# Antibody variants against a putative pterin-4-alpha-carbinolamine dehydratase from Chloroflexota

Target sequence: MNETDLLNRHPVELPAGTPTLTPDAVEKMLPLVPGWDLADEGKGLHRRQRFADFVSAIAFVNRVAELAEVEQHHPDIHVTGYRWLDLDLSTHSIGGLSDNDFIMAAKINRLFDEAA

Starting Fv, with the heavy chain (HC) and light chain (LC) each numbered sequentially: VH: QVQLVQSGAEVKKPGSSVKVSCKASGGTSKMSRYITSWVRQAPGQGLEWMGGILLLLREINYAQKFQGRVTITADESTSTAYMELSSLRSEDTAVYYCARAYGPSGMEVWGQGTTVTVSS VL: DIQMTQSPSSVSTSVGDRVTITCRASQDIYKRLAWYQQKPGKAPKLLIYDASSLQSGVPSRFSGSGSGTDFTLTISTLQPEDFATYYCQQYYTSLYTFGGGTKVDIK

No experiment stands behind these structures or binding outcomes; all are predictions.

## HC K30T

In the HC K30T variant, the binder's predicted hold on the target was stronger. HC K30, in CDR-H1, had formed a salt bridge with target E66, whereas the shorter, neutral threonine made no lasting contact. A hydrogen bond from LC Y92 to target R9 also disappeared.

These losses did not explain the gain, but they suggested that the salt bridge was dispensable, as exposed ion pairs often are. This variant became the parent, the design on which further substitutions were made.

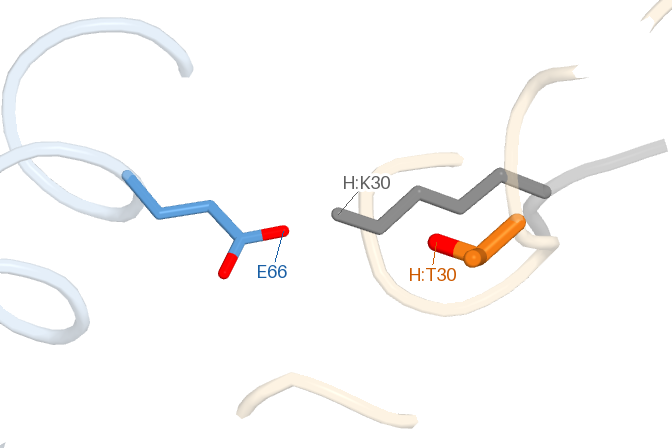
HC K30T is shown with target E66, with the old side chain in gray, the new one in orange and target residues in blue. Here and below, any dashes link polar atoms that lie close in one sampled model; a bond that most other predictions lack is treated as absent in the text.

## HC S32D + HC P104V + LC Y92K

For HC S32D + HC P104V + LC Y92K, the predicted strength of binding shrank sharply, and the binder could no longer be placed reliably. HC S32 had earlier hydrogen-bonded to target E66. In the parent, HC P104 in CDR-H3 lay against target H10 and V70, and LC Y92 in CDR-L3 against target V12.

Aspartate near E66 and lysine near target R9 could each have met repulsion from a like charge, while valine removed proline's restraint on the loop. No single cause could be identified, and the parent was retained.

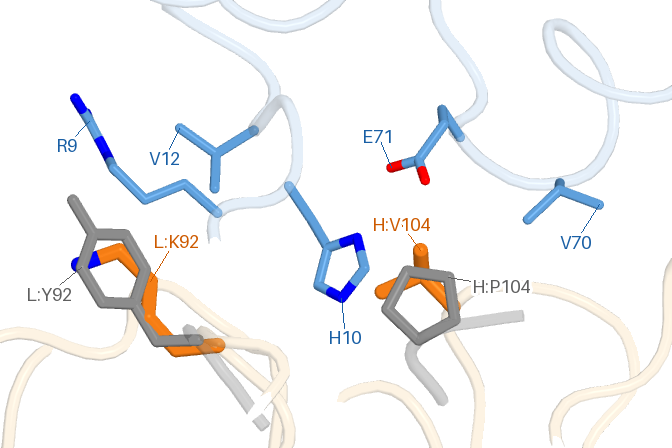
HC P104V and LC Y92K are shown with target R9, H10, V12, V70 and E71.

## LC R32K + LC Y91I

As for LC R32K + LC Y91I, the binder ended up binding better in the model. In CDR-L1, LC R32 had hydrogen-bonded to the backbone of target P11; lysine instead rested against target V12. LC position 91 only grazed target H10, whether tyrosine or isoleucine. Elsewhere, HC N61 gained a hydrogen bond to target N8, and LC Y92 recovered its bond to target R9.

Lysine's methylene groups can cover a nonpolar side chain such as valine, which may have helped, although the two substitutions were not separated. Both were carried forward.

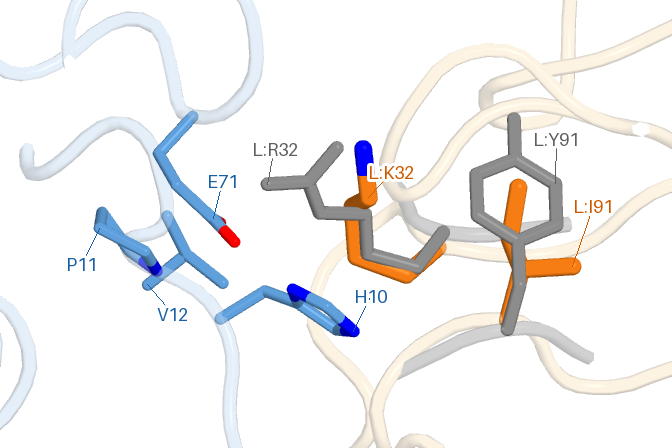
LC R32K and LC Y91I are shown with target H10, P11, V12 and E71.

## LC T93L + LC S94F + LC Y96T

Per the model, LC T93L + LC S94F + LC Y96T probably lowered affinity for the target. All three lay in CDR-L3. LC L93 leaned on target R9, where threonine had only skimmed N8 and H10. LC F94 kept backbone bonding and packing with target N8 but lost serine's hydrogen bond to H10. LC T96 gave up tyrosine's faint contact with that histidine.

LC L95 gained a backbone bond to target N8, while HC N61 lost its bond to that residue. Larger hydrophobic groups may have been a poor match for this polar stretch. The parent stayed in place.

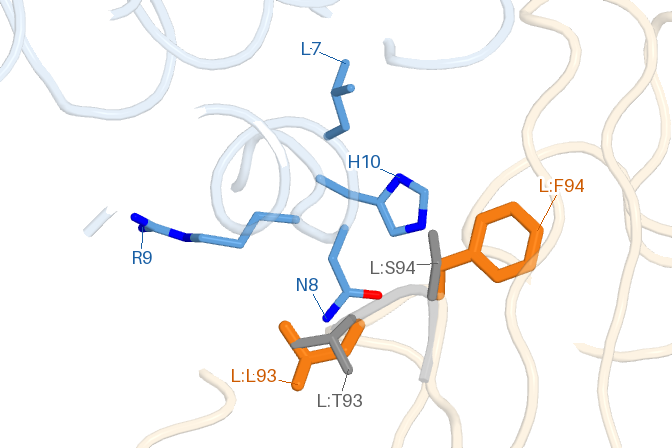
LC S94F and LC T93L are shown with target L7, N8, R9 and H10.

## HC P104H

In the HC P104H variant, the computed hold on the target was weaker. Proline had touched both target H10 and V70; histidine kept the contact with H10 and added a hydrogen bond to it, but left V70. HC R33 also lost its packing against target E66, and hydrogen bonds from the HC R58 backbone to target R110 and from HC N61 to target N8 vanished.

The larger ring probably shifted the binder enough to cost more than its new bond supplied. Proline was retained.

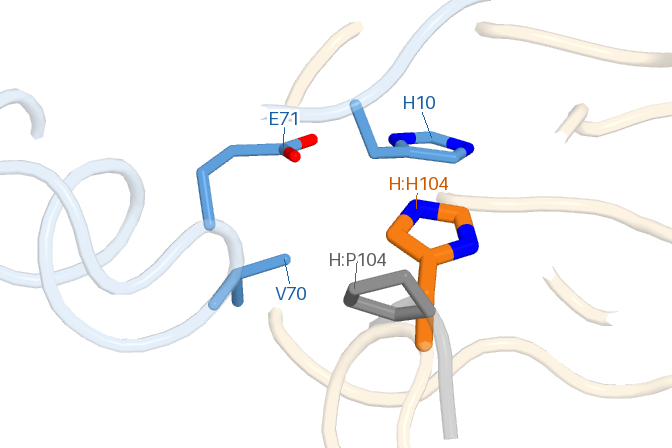
HC P104H is shown with target H10, V70 and E71.

## HC E59Y + HC S105L + LC Y92F

For HC E59Y + HC S105L + LC Y92F, the predicted strength of binding grew. In CDR-H2, HC E59 had hardly reached target L7 and N8, but tyrosine lay against both and hydrogen-bonded to N8. LC F92 stayed on target V12, replacing tyrosine's bond to R9 with a main-chain bond to H10. HC position 105 made no persistent target contact before or after.

LC L95 also settled against target N8, while LC S94 lost its packing there and its bond to target H10. Covering L7 with an uncharged side chain was a plausible source of the gain, though it was not isolated. All three substitutions entered the parent.

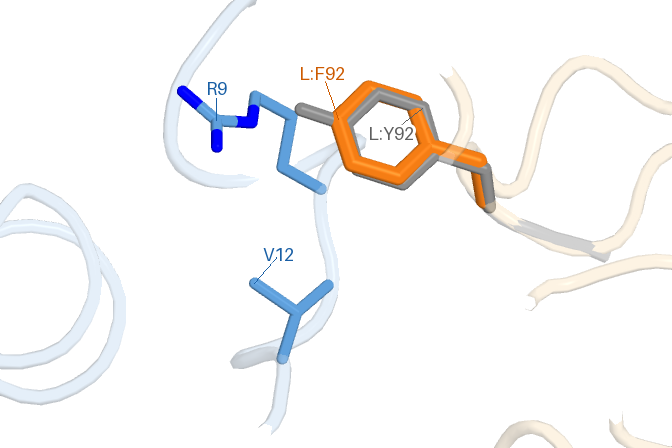
LC Y92F is shown with target R9 and V12.

## HC R33K + HC L56I

As for HC R33K + HC L56I, the binder was predicted to bind about as well as before. HC K33 still lay against target E66 but lacked arginine's salt bridge, and HC S32 picked up a hydrogen bond to that glutamate. In CDR-H2, HC I56 reproduced leucine's backbone bond to target R63 and its packing against E66 and L67.

A similar aliphatic side chain thus seemed acceptable at HC 56, and another salt bridge to E66 appeared expendable. The parent was unchanged.

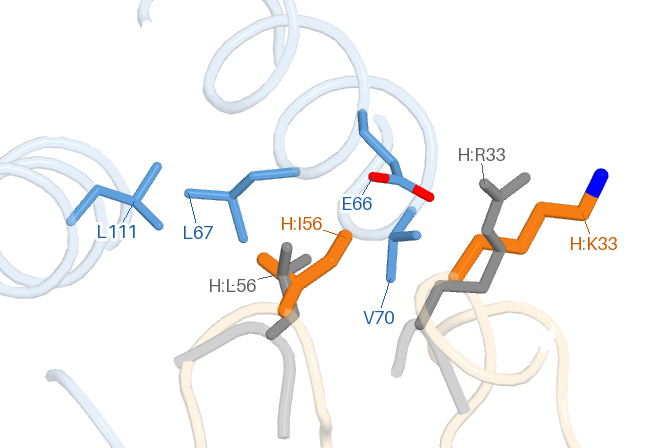
HC L56I and HC R33K are shown with target E66, L67, V70 and L111.

## HC Y59L + HC Y102R + LC F92Y

Per the model, HC Y59L + HC Y102R + LC F92Y probably did not alter affinity. HC L59 kept contact with target L7 but released N8, and HC R102 only brushed target V70, which tyrosine had covered. LC Y92 remained on target V12 and bonded to R9 again, in place of the main-chain bond to H10.

Elsewhere, HC L56 reached target L111, LC S94 traded a bond to the target N8 backbone for one to H10, and LC L95 left N8. Gains and losses may have cancelled, and none of the substitutions was adopted.

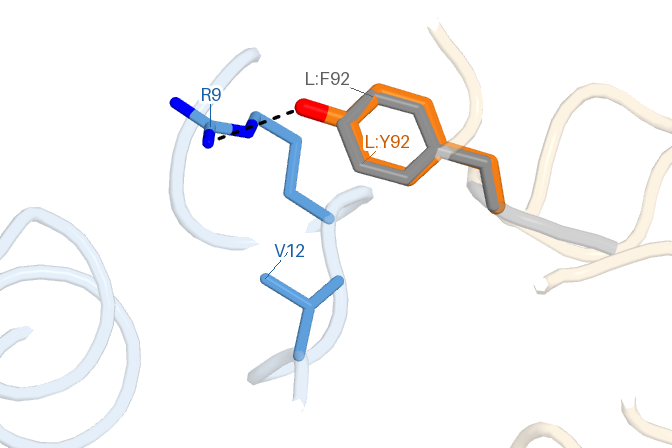
LC F92Y is shown with target R9 and V12.

## HC L56D + LC I91Y

In the HC L56D + LC I91Y variant, the predicted hold was far weaker, and no trustworthy binding arrangement emerged. HC L56 had sat against target E66 and L67, with its backbone bonded to R63, whereas LC I91 had scarcely met target H10.

Tyrosine at LC 91 had been compatible with the starting complex, making aspartate the likelier culprit. It would have placed a negative charge beside both a leucine and a glutamate. The parent was kept.

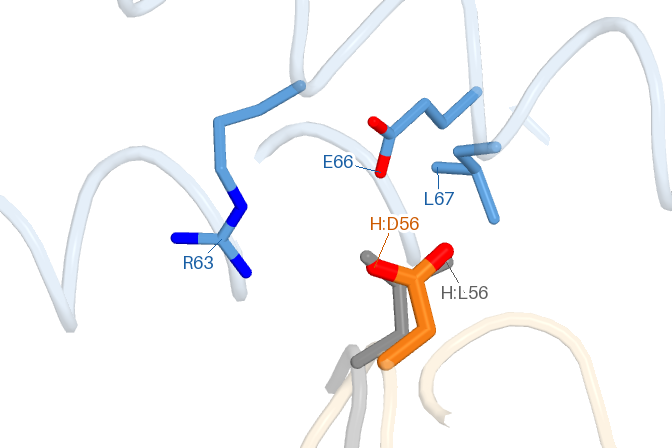
HC L56D is shown with target R63, E66 and L67.

## LC T93L

For LC T93L alone, the computed strength of binding shrank. Threonine and leucine both made only glancing contact with target N8 and R9. LC L95 lost its packing against N8, while HC L56 gained contact with target L111.

These small shifts did not clearly explain the decline. Threonine may have supported the shape of CDR-L3, and it was retained.

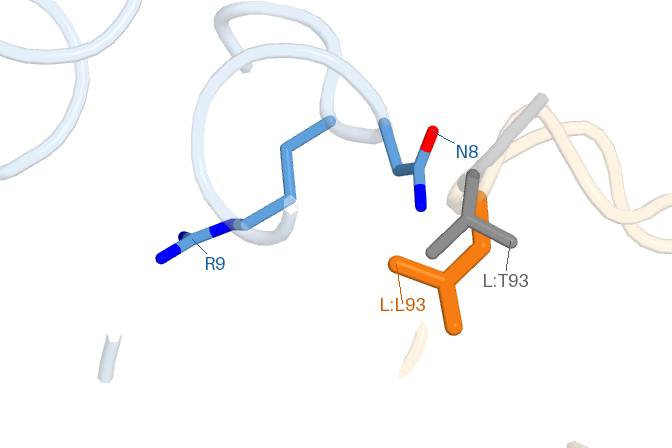
LC T93L is shown with target N8 and R9.

## HC L56H + LC Y30W

As for HC L56H + LC Y30W, the binder ended up binding worse in the model. HC H56 kept leucine's contacts with target E66 and L67, added packing against R63, and hydrogen-bonded to the backbones of R63 and L67. LC W30, in CDR-L1, lay on target V12 as tyrosine had. HC S32 also gained a bond to target E66.

The added contacts did not account for the outcome. Burying a polar ring near L67 may have been costly, or tryptophan may have fitted less well. Neither was carried forward.

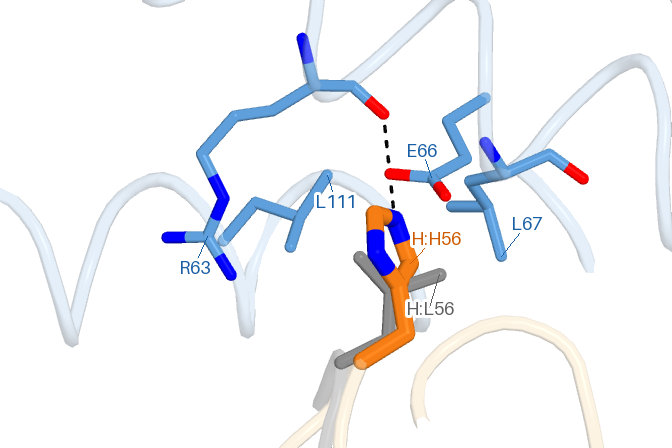
HC L56H is shown with target R63, E66, L67 and L111.

## LC K32R + LC S94G

Per the model, LC K32R + LC S94G probably lowered affinity. Arginine at LC 32 returned to the backbone of target P11, giving up lysine's contact with V12. LC G94 preserved the main-chain pairing with target N8 but lost serine's additional bond to that residue's backbone.

Glycine has no hydroxyl and may also have loosened the loop, although either substitution could have been responsible. The parent remained as it was.

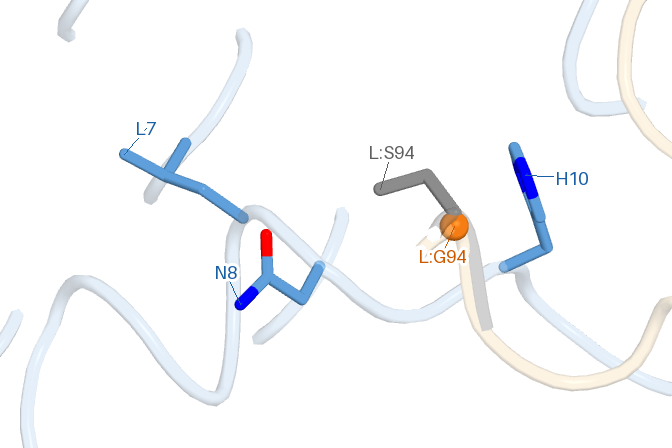
LC S94G is shown with target L7, N8 and H10.

## HC N61D + HC Y102P + HC P104Y

In the HC N61D + HC Y102P + HC P104Y variant, the modelled hold was weaker. HC D61 lost asparagine's hydrogen bond to target N8, as did the neighboring HC Y59. In CDR-H3, HC P102 and Y104 made no sustained target contact, abandoning V70 and H10 respectively. HC L56 gained contact with target L111.

Moving a proline may have reshaped CDR-H3, and aspartate lacks asparagine's side-chain hydrogen-bond donor. The parent was retained.

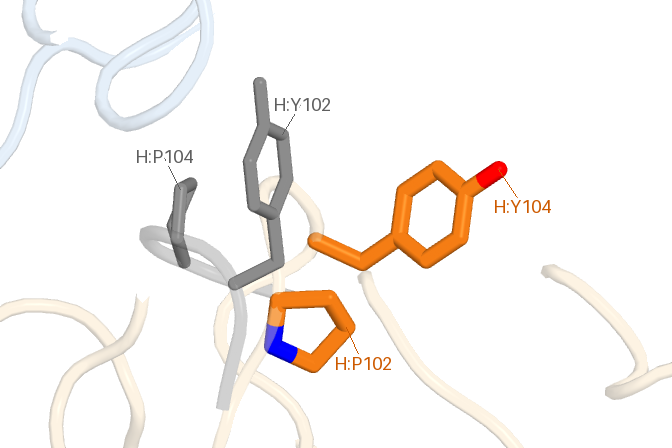
HC P104Y and HC Y102P are shown with the old binder laid onto the new pose and no target residue close enough to draw.

## HC R33L + HC Y59L + HC P104A

For HC R33L + HC Y59L + HC P104A, the predicted strength of binding grew. HC L33 rested against target E66 without arginine's salt bridge. HC L59 kept target L7 but gave up tyrosine's packing and hydrogen bond with N8, and HC A104 touched target H10 as proline had. HC L56 lost contact with E66, and LC L95 with N8.

The contacts offered no clear reason for the gain. Compact nonpolar side chains may have fitted with less strain or a lower cost of shedding water, but none could be credited alone. All three were carried forward.

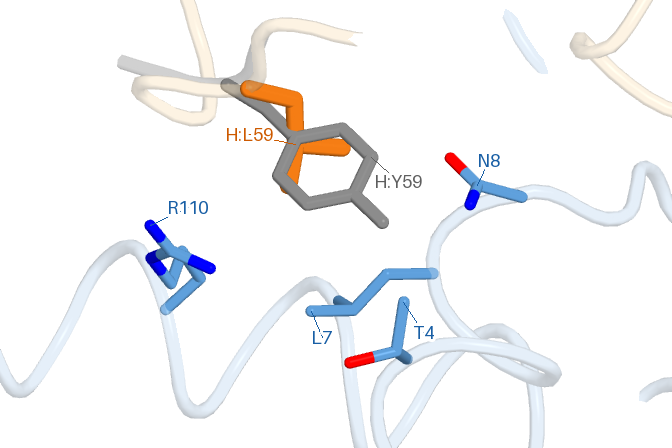
HC Y59L is shown with target T4, L7, N8 and R110.

## The resulting design

This last variant was the best overall, with a confidently modelled interface and far better predicted binding than the start. It carried HC K30T + R33L + E59L + P104A + S105L and LC R32K + Y91I + Y92F.

Final sequence: VH: QVQLVQSGAEVKKPGSSVKVSCKASGGTSTMSLYITSWVRQAPGQGLEWMGGILLLLRLINYAQKFQGRVTITADESTSTAYMELSSLRSEDTAVYYCARAYGALGMEVWGQGTTVTVSS VL: DIQMTQSPSSVSTSVGDRVTITCRASQDIYKKLAWYQQKPGKAPKLLIYDASSLQSGVPSRFSGSGSGTDFTLTISTLQPEDFATYYCQQIFTSLYTFGGGTKVDIK

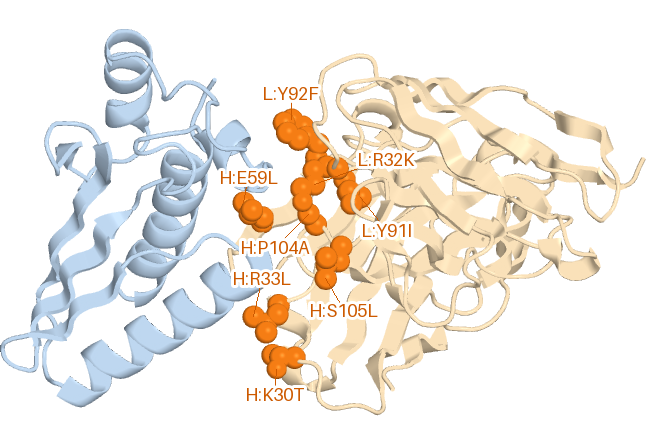
The whole final complex is shown with the target in pale blue, the binder in pale orange and side chains that differ from the start as orange spheres.

## What the predictions favored

On the target's helices, the predictions favored aliphatic side chains at HC 56 against L67 and L111, at HC 33 against E66, and at HC 59 against L7, where tyrosine also served. HC L57 and R58, never varied, lay along target K107, R110, L111 and E114 and bonded to R110 through their backbones. HC Y102 covered target V70, although a variant with arginine there held level.

Along target residues 8 to 12, the favored designs surrounded V12 with aromatic rings at LC 30 and 92 and lysine at LC 32. They held N8 with the small polar side chains of LC S94 and HC N61, and met H10 with a compact alanine or proline at HC 104.

Salt bridges to target E66 appeared unnecessary. The clearest things to avoid were histidine at HC 104 and leucine at LC 93, each of which lowered predicted binding alone. Combined substitutions also cast doubt on polar or charged residues at HC 56, like charges near target E66 or R9, proline at HC 102, and replacing LC S94 or HC N61.